Nanobody variants against an anti-sigma-factor antagonist

An arginine with aspartates close by sits on a strand near the start of the target, an anti-sigma-factor antagonist from Alphaproteobacteria. The binder, a nanobody, lays its CDR3 along this strand, while CDR1 reaches the neighbouring loops.

Target sequence: MDYRSDIRGERMVVSISGTLTFDDHEAFRRIVGEIAVCDVPTVELSLATTKMIDSAGIGMLLLANDKATKSGKRLCLSGVSGHVAKVIDLSKIDQLIPIE

Starting binder: QVQLVESGGGMVQPGGSLRLSCAASGFTFSYRPMAWVRRAPGKGPEWVSTIGSSGGTTYYADSVKGRFTISRDNAKNTLYLQMNSLKPEDTALYYCARVNVFYNGKPDRKKAYWGQGTQVTVSS

In silico complex, binder last:
Amino acid sequence: MDYRSDIRGERMVVSISGTLTFDDHEAFRRIVGEIAVCDVPTVELSLATTKMIDSAGIGMLLLANDKATKSGKRLCLSGVSGHVAKVIDLSKIDQLIPIE
Amino acid sequence: QVQLVESGGGMVQPGGSLRLSCAASGFTFSYRPMAWVRRAPGKGPEWVSTIGSSGGTTYYADSVKGRFTISRDNAKNTLYLQMNSLKPEDTALYYCARVNVFYNGKPDRKKAYWGQGTQVTVSS
Repeated sequence: MDYRSDIRGERMVVSISGTLTFDDHEAFRRIVGEIAVCDVPTVELSLATTKMIDSAGIGMLLLANDKATKSGKRLCLSGVSGHVAKVIDLSKIDQLIPIE
Repeated sequence: QVQLVESGGGMVQPGGSLRLSCAASGFTFSYRPMAWVRRAPGKGPEWVSTIGSSGGTTYYADSVKGRFTISRDNAKNTLYLQMNSLKPEDTALYYCARVNVFYNGKPDRKKAYWGQGTQVTVSS
């Protein structure tokens, strides 16, 4: 995977490109580290350019939400469509993480 | 309007010290990572140091590690660079930068907002 972090006012937008699967865990740990360091109140994970997500990827999104919450931040997802939307619907993580 | 105004540059002998300041306005300073970037004569920009929004996480280029200290005062909207043990190769125009974008954890130089710079000259 590749990712881009963009700080826009009170929001950090992390755009995840390519895949979010088990093989991406090291890159995703860096994303979680950036969330913890930045003091903006809102973190948005954009999946608009994410082509593939699996059950490990869902677990990583849940981890990011837990870390953001423990840091006093609100986390949301965006750009949820196509294959990614189907996986998210089946996992029910939209009941825990807002989709914008 | 976003403004970054650097000060504290000057001429100093090798081994000397300087403290640079950057006054920030037009945005919520405490939400933003900040950096110092320098441009030596005839060279491209070098990202000298970066500091997280709360001041807790810092990065230094190998060329300045142990000699330079980045800090910030969020109550005063001010970024600092303490420069000790200065060398002639530290001669450069030093810019305060607000970091807007990171790509794979690294600052995107083309997406940062820069101040006008303050000159540091180290010569015997």

All structures and outcomes here are computed rather than measured, with each effect judged at the modelled interface. Numbering is sequential along each chain, not by an antibody scheme. Each variant is made from and compared with the reference, the best design so far, initially the starting binder.

Does binding survive the CDR1 mutations S30N and Y31L intact?

Prediction: No, it weakens sharply. In the reference, S30 grazes target D39, and Y31 rests against target E10, D39, V40 and P41. The variant has no reliable placement. Losing the broad aromatic ring is a plausible cause, but the mutations cannot be separated.

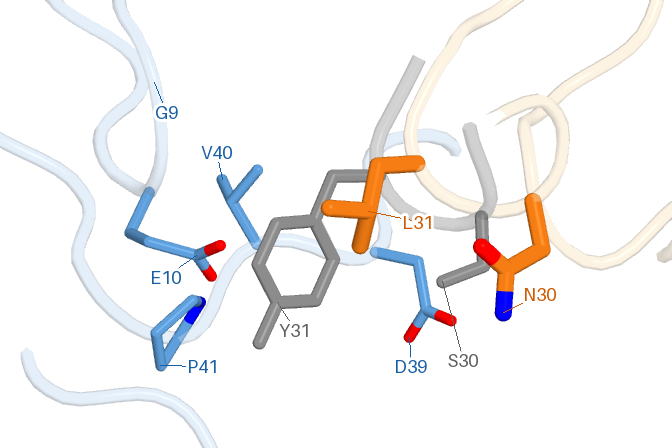
S30N and Y31L near target E10, D39, V40 and P41, with old side chains gray, new ones orange and target residues blue. Here and below, any dashes link polar atoms that lie close in one sampled model; the discussion ignores those that don't recur across predictions.

Does N100A in CDR3 leave the nanobody binding the target better or worse than the reference?

Prediction: Far worse. N100 makes a backbone hydrogen bond with target I7, and with alanine the binding mode becomes uncertain. Alanine offers the same backbone groups, so that contact does not explain the loss.

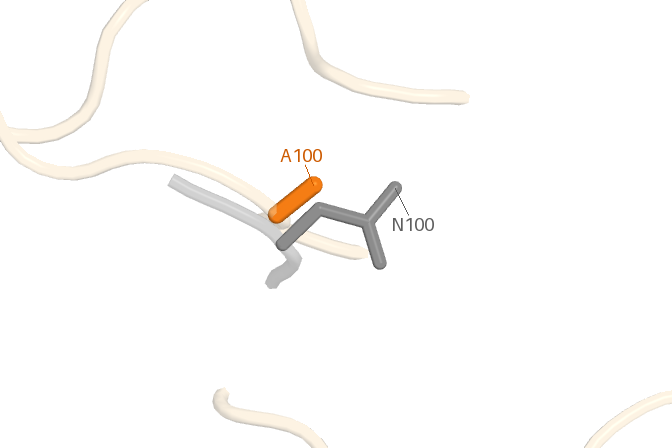
N100A, with no target residue close enough to draw.

Is there any binding benefit from G105I in CDR3?

Prediction: None, it is a major liability. The G105 backbone hydrogen-bonds to target Y3, whereas the variant cannot be placed with confidence. A branched side chain may crowd this spot or disfavor a bend that glycine allows.

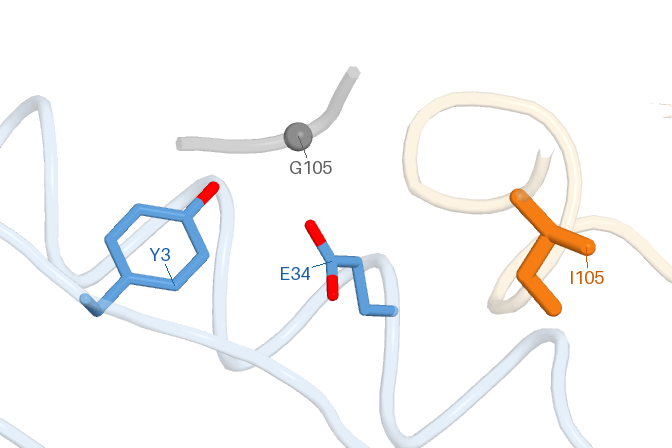
G105I laid onto the reference pose, with target Y3 and E34.

Could N100H with N104I cost the binder some of its grip?

Prediction: Yes, the grip loosens greatly. In CDR3, N100 pairs with the backbone of target I7, while N104 hydrogen-bonds to target D2 and the Y3 backbone. No convincing complex emerges for the variant. Isoleucine cannot form side-chain hydrogen bonds, though either mutation could be responsible.

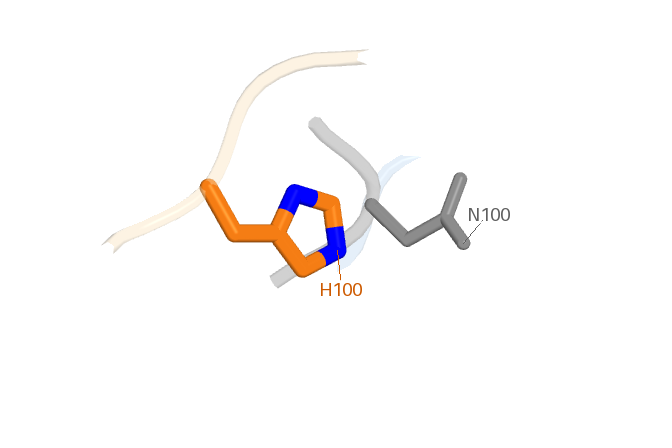
N100H laid onto the reference pose, with no target residue near enough to show.

Does R32Y in CDR1 impair binding?

Prediction: No, it improves binding. R32 lies against target I7 and hydrogen-bonds to its backbone. Tyrosine keeps the packing and bonds to the backbone of target G9 instead. Binder Y31 also gains contact with G9, while binder S53 loses its bond to the target D39 backbone. The ring may seat CDR1 more snugly, and this variant becomes the reference.

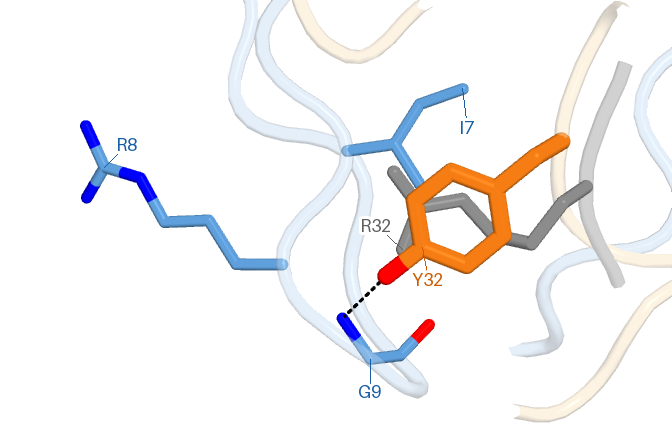
R32Y beside target I7, R8 and G9.

Does binding survive F102M and N104G in CDR3 intact?

Prediction: No, it weakens severely. F102 pairs with the backbone of target S5, and N104 engages target D2 and Y3. The variant's position is unresolved. Methionine could keep the pairing, while glycine has no side chain to offer D2, but this pair alone cannot assign blame.

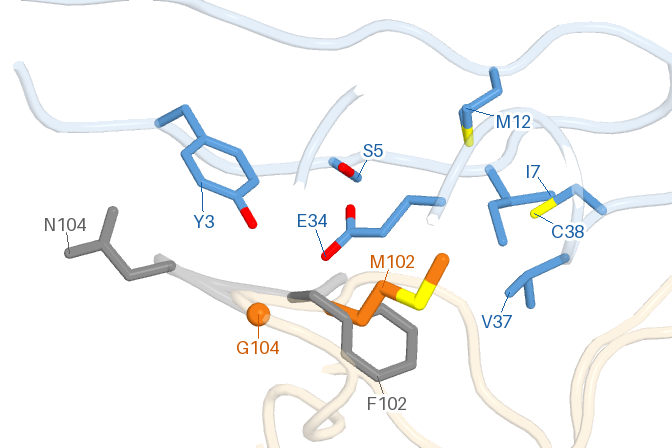
F102M and N104G, with target residues including Y3, S5 and I7.

With F102M and K111E in CDR3, does the nanobody bind better or worse than the reference?

Prediction: Far better. M102 keeps the backbone bond to target S5. K111 holds a positive charge near target R4, whereas glutamate just brushes that arginine, and binder S30 now packs against target D39. Relief of charge repulsion is a likely explanation, although neither mutation is tested alone. Both join R32Y in the new reference.

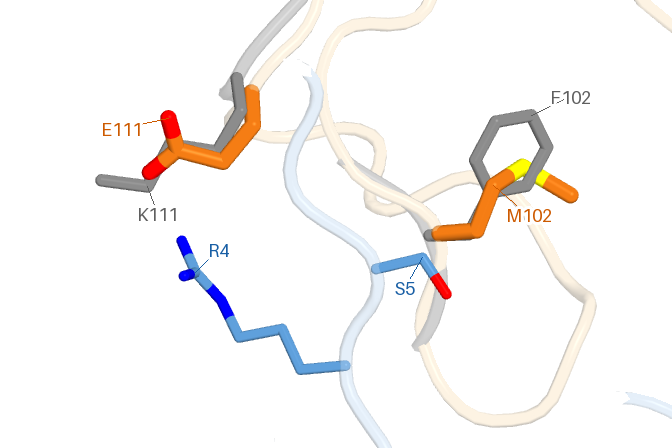
F102M and K111E beside target R4 and S5.

Does Y32W in CDR1 bring any binding benefit?

Prediction: None, it does substantial harm. Y32 sits against target I7, but tryptophan yields no dependable complex. Its larger ring system may not fit the space.

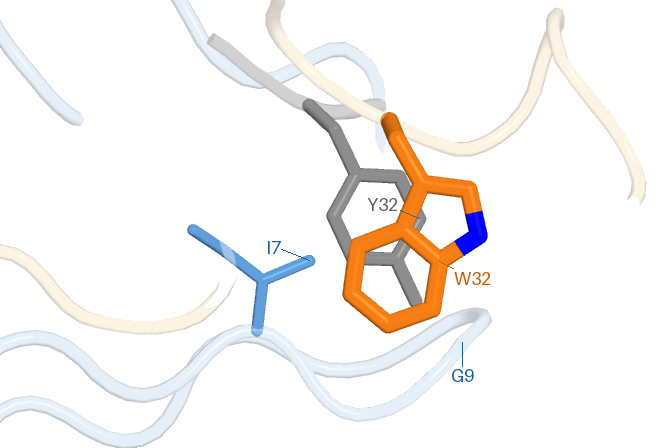
Y32W near target I7 and G9.

Could Y31F in CDR1 loosen the binder's grip?

Prediction: Yes, by a wide margin. Both rings cover target G9, E10, D39, V40 and P41, but in the current reference Y31 also hydrogen-bonds to E10. Phenylalanine lacks the hydroxyl and loses that bond, suggesting that packing alone is not enough here.

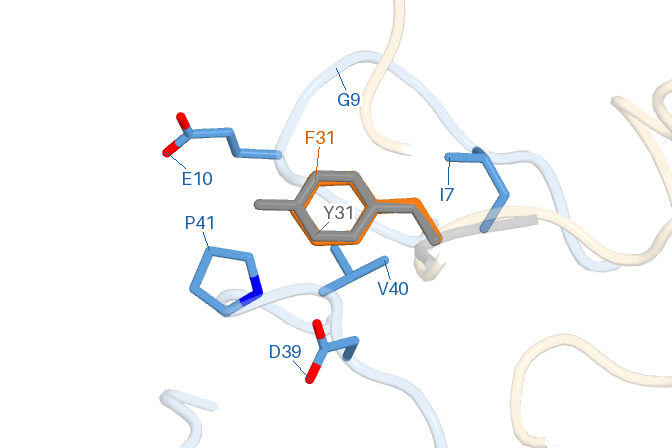
Y31F among target G9, E10, D39, V40 and P41.

Does Y103F in CDR3 impair binding?

Prediction: No, binding is about the same. Either ring lies against target D2 and R4, so this hydroxyl appears dispensable. The same substitution can thus matter greatly at one position and little at another. The reference keeps Y103.

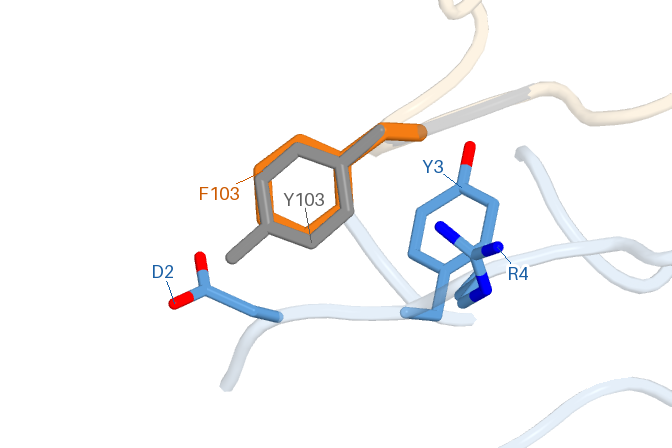
Y103F beside target D2, Y3 and R4.

Does binding come through V101M and E111I in CDR3 intact?

Prediction: No, it falls steeply. V101 nestles against target R4 and D6, with binder E111 at the edge of R4. The variant has no trustworthy placement. A longer side chain at 101 may fit poorly, and isoleucine at 111 removes a negative charge near the arginine. Either could matter.

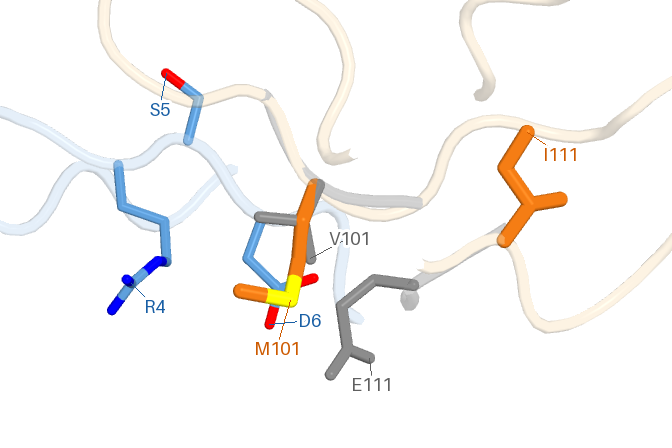
V101M and E111I near target R4, S5 and D6.

Do N100Y and N104V in CDR3 leave the binder holding the target more or less tightly than the reference does?

Prediction: Much less tightly. In the reference, these asparagines hydrogen-bond with target I7, D2 and Y3, but the variant's contacts cannot be read reliably. Added bulk at 100, the lost amide at 104, or both may disturb the loop.

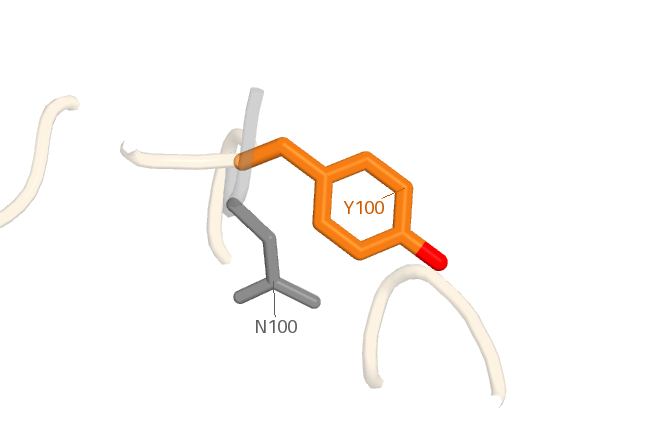
N100Y laid onto the reference pose, with no target residue within drawing range.

Is there any benefit from N100R with V101T in CDR3?

Prediction: None, the pair is a serious liability. R100 keeps the backbone bond to target I7 and adds a salt bridge to target D6, but approaches the positive target R8. T101 still touches target R4 and trades packing on D6 for a hydrogen bond. Meanwhile, binder Y31 loses its bond to target E10 and its contact with G9 and P41. These costs seem to outweigh the new polar contacts.

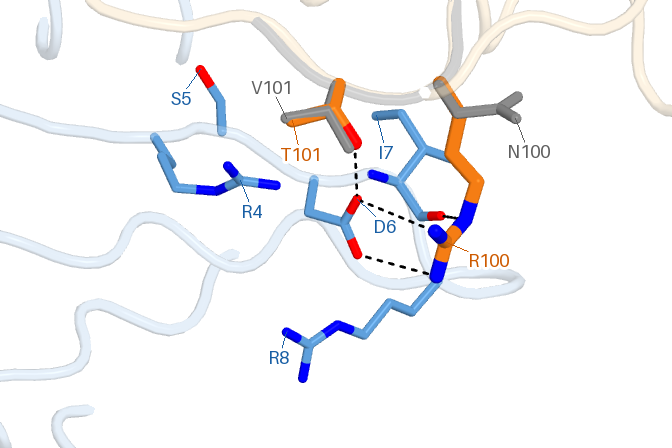
N100R and V101T along target R4, D6, I7 and R8.

Could P33V in CDR1 with G105K in CDR3 cost the binder some grip?

Prediction: Yes, a great deal. P33 lightly touches target I7, and the G105 backbone bonds to target Y3. No clear binding mode remains in the variant. Proline and glycine both influence backbone shape, so either replacement might distort its loop.

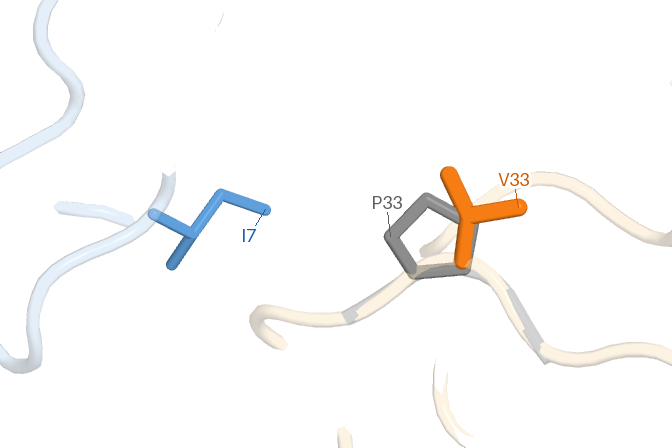
P33V laid onto the reference pose, near target I7.

Does N104G alone impair binding?

Prediction: Yes, severely. N104 packs against target D2 and hydrogen-bonds to D2 and the Y3 backbone, while the glycine variant cannot be positioned reliably. The side chain probably anchors this end of CDR3, and its removal suffices to account for the earlier result with F102M and N104G.

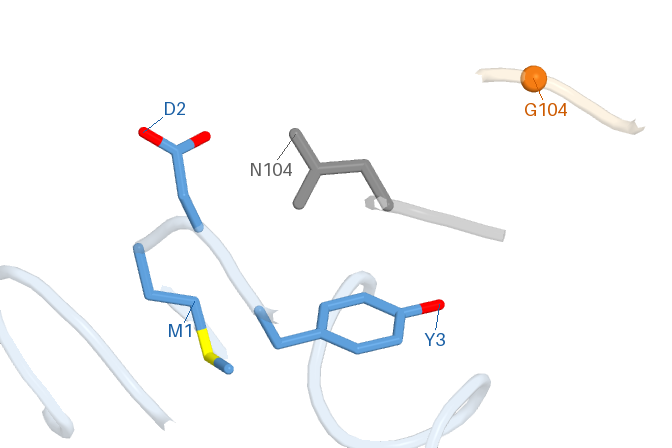
N104G laid onto the reference pose, with target M1, D2 and Y3.

Does binding survive N104H intact?

Prediction: No, it weakens greatly. The asparagine's hold on target D2 and Y3 gives way to an uncertain complex. Histidine can form hydrogen bonds too, so the size and geometry of the amide seem to matter beyond its polarity.

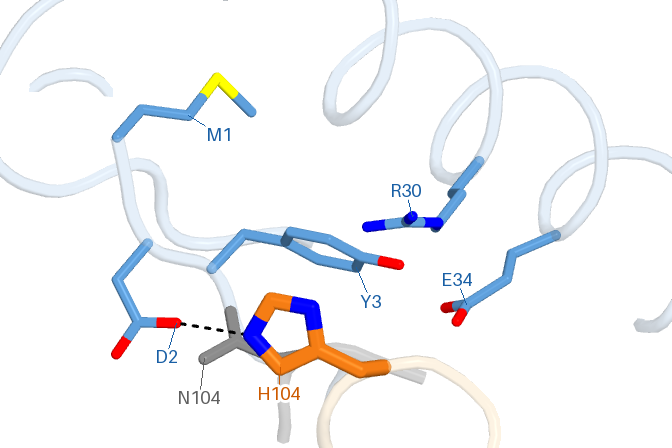
N104H with target residues including D2, Y3 and E34.

With V101S in CDR3, does the nanobody bind better or worse than the reference?

Prediction: Far worse. Valine's packing against target R4 and D6 is replaced by a hydrogen bond to D6, and binder D108 gains a salt bridge to R4. These polar gains apparently cannot replace a close nonpolar fit.

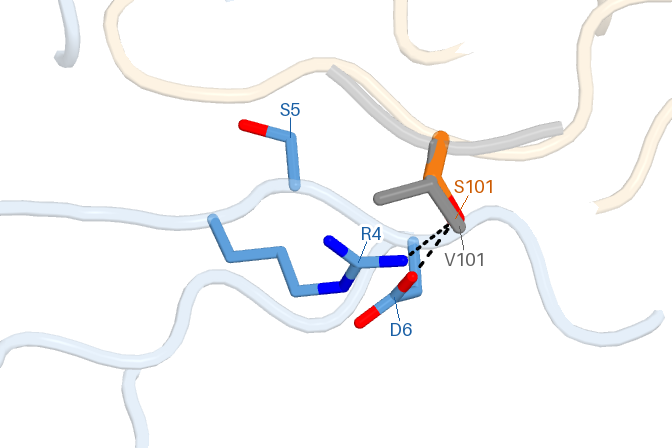
V101S beside target R4, S5 and D6.

Is there any binding benefit from Y32D in CDR1 with S54Q in CDR2?

Prediction: None, binding suffers badly. Y32 leans on target I7, and S54 skims target V37. The variant finds no credible placement. A short, charged aspartate seems a poor partner for isoleucine, though S54Q may contribute.

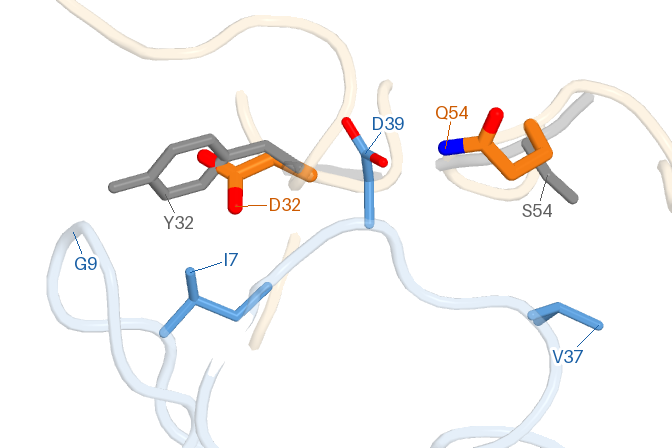
Y32D and S54Q laid onto the reference pose, with target I7, G9, V37 and D39.

The best design overall carries R32Y, F102M and K111E, and is predicted to bind far better than the starting binder.

Final binder: QVQLVESGGGMVQPGGSLRLSCAASGFTFSYYPMAWVRRAPGKGPEWVSTIGSSGGTTYYADSVKGRFTISRDNAKNTLYLQMNSLKPEDTALYYCARVNVMYNGKPDRKEAYWGQGTQVTVSS

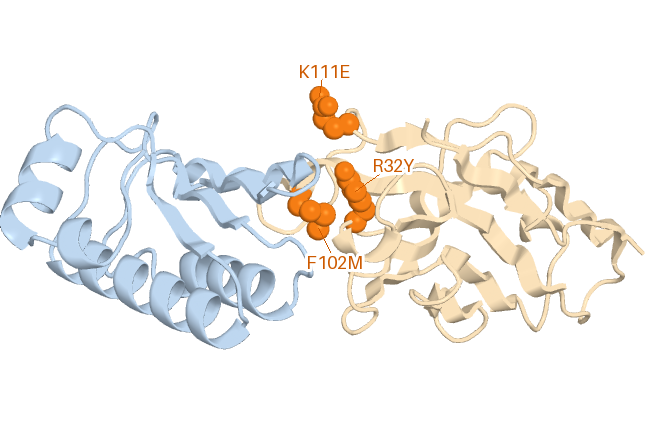
The final complex, with the target pale blue, the binder pale orange and the side chains that differ from the start as orange spheres.

The predictions favor a binder whose CDR3 pairs backbone to backbone with the target strand, joining binder positions 100, 102 and 104 to target I7, S5 and Y3. Along this stretch they prefer asparagine at 100 and 104, a compact valine at 101 and glycine at 105, while tyrosine and phenylalanine serve about equally at 103. Methionine at 102 and glutamate at 111 are favored as a pair, plausibly because a positive charge is removed from beside target R4.

In CDR1, they favor tyrosine at 31, covering the target loops and hydrogen-bonding to E10, and tyrosine at 32 against target I7. They argue against tryptophan at 32, dropping the hydroxyl at 31, replacing the asparagines at 100 and 104, adding bulk at 105, and trading the packing at 101 for polar contacts.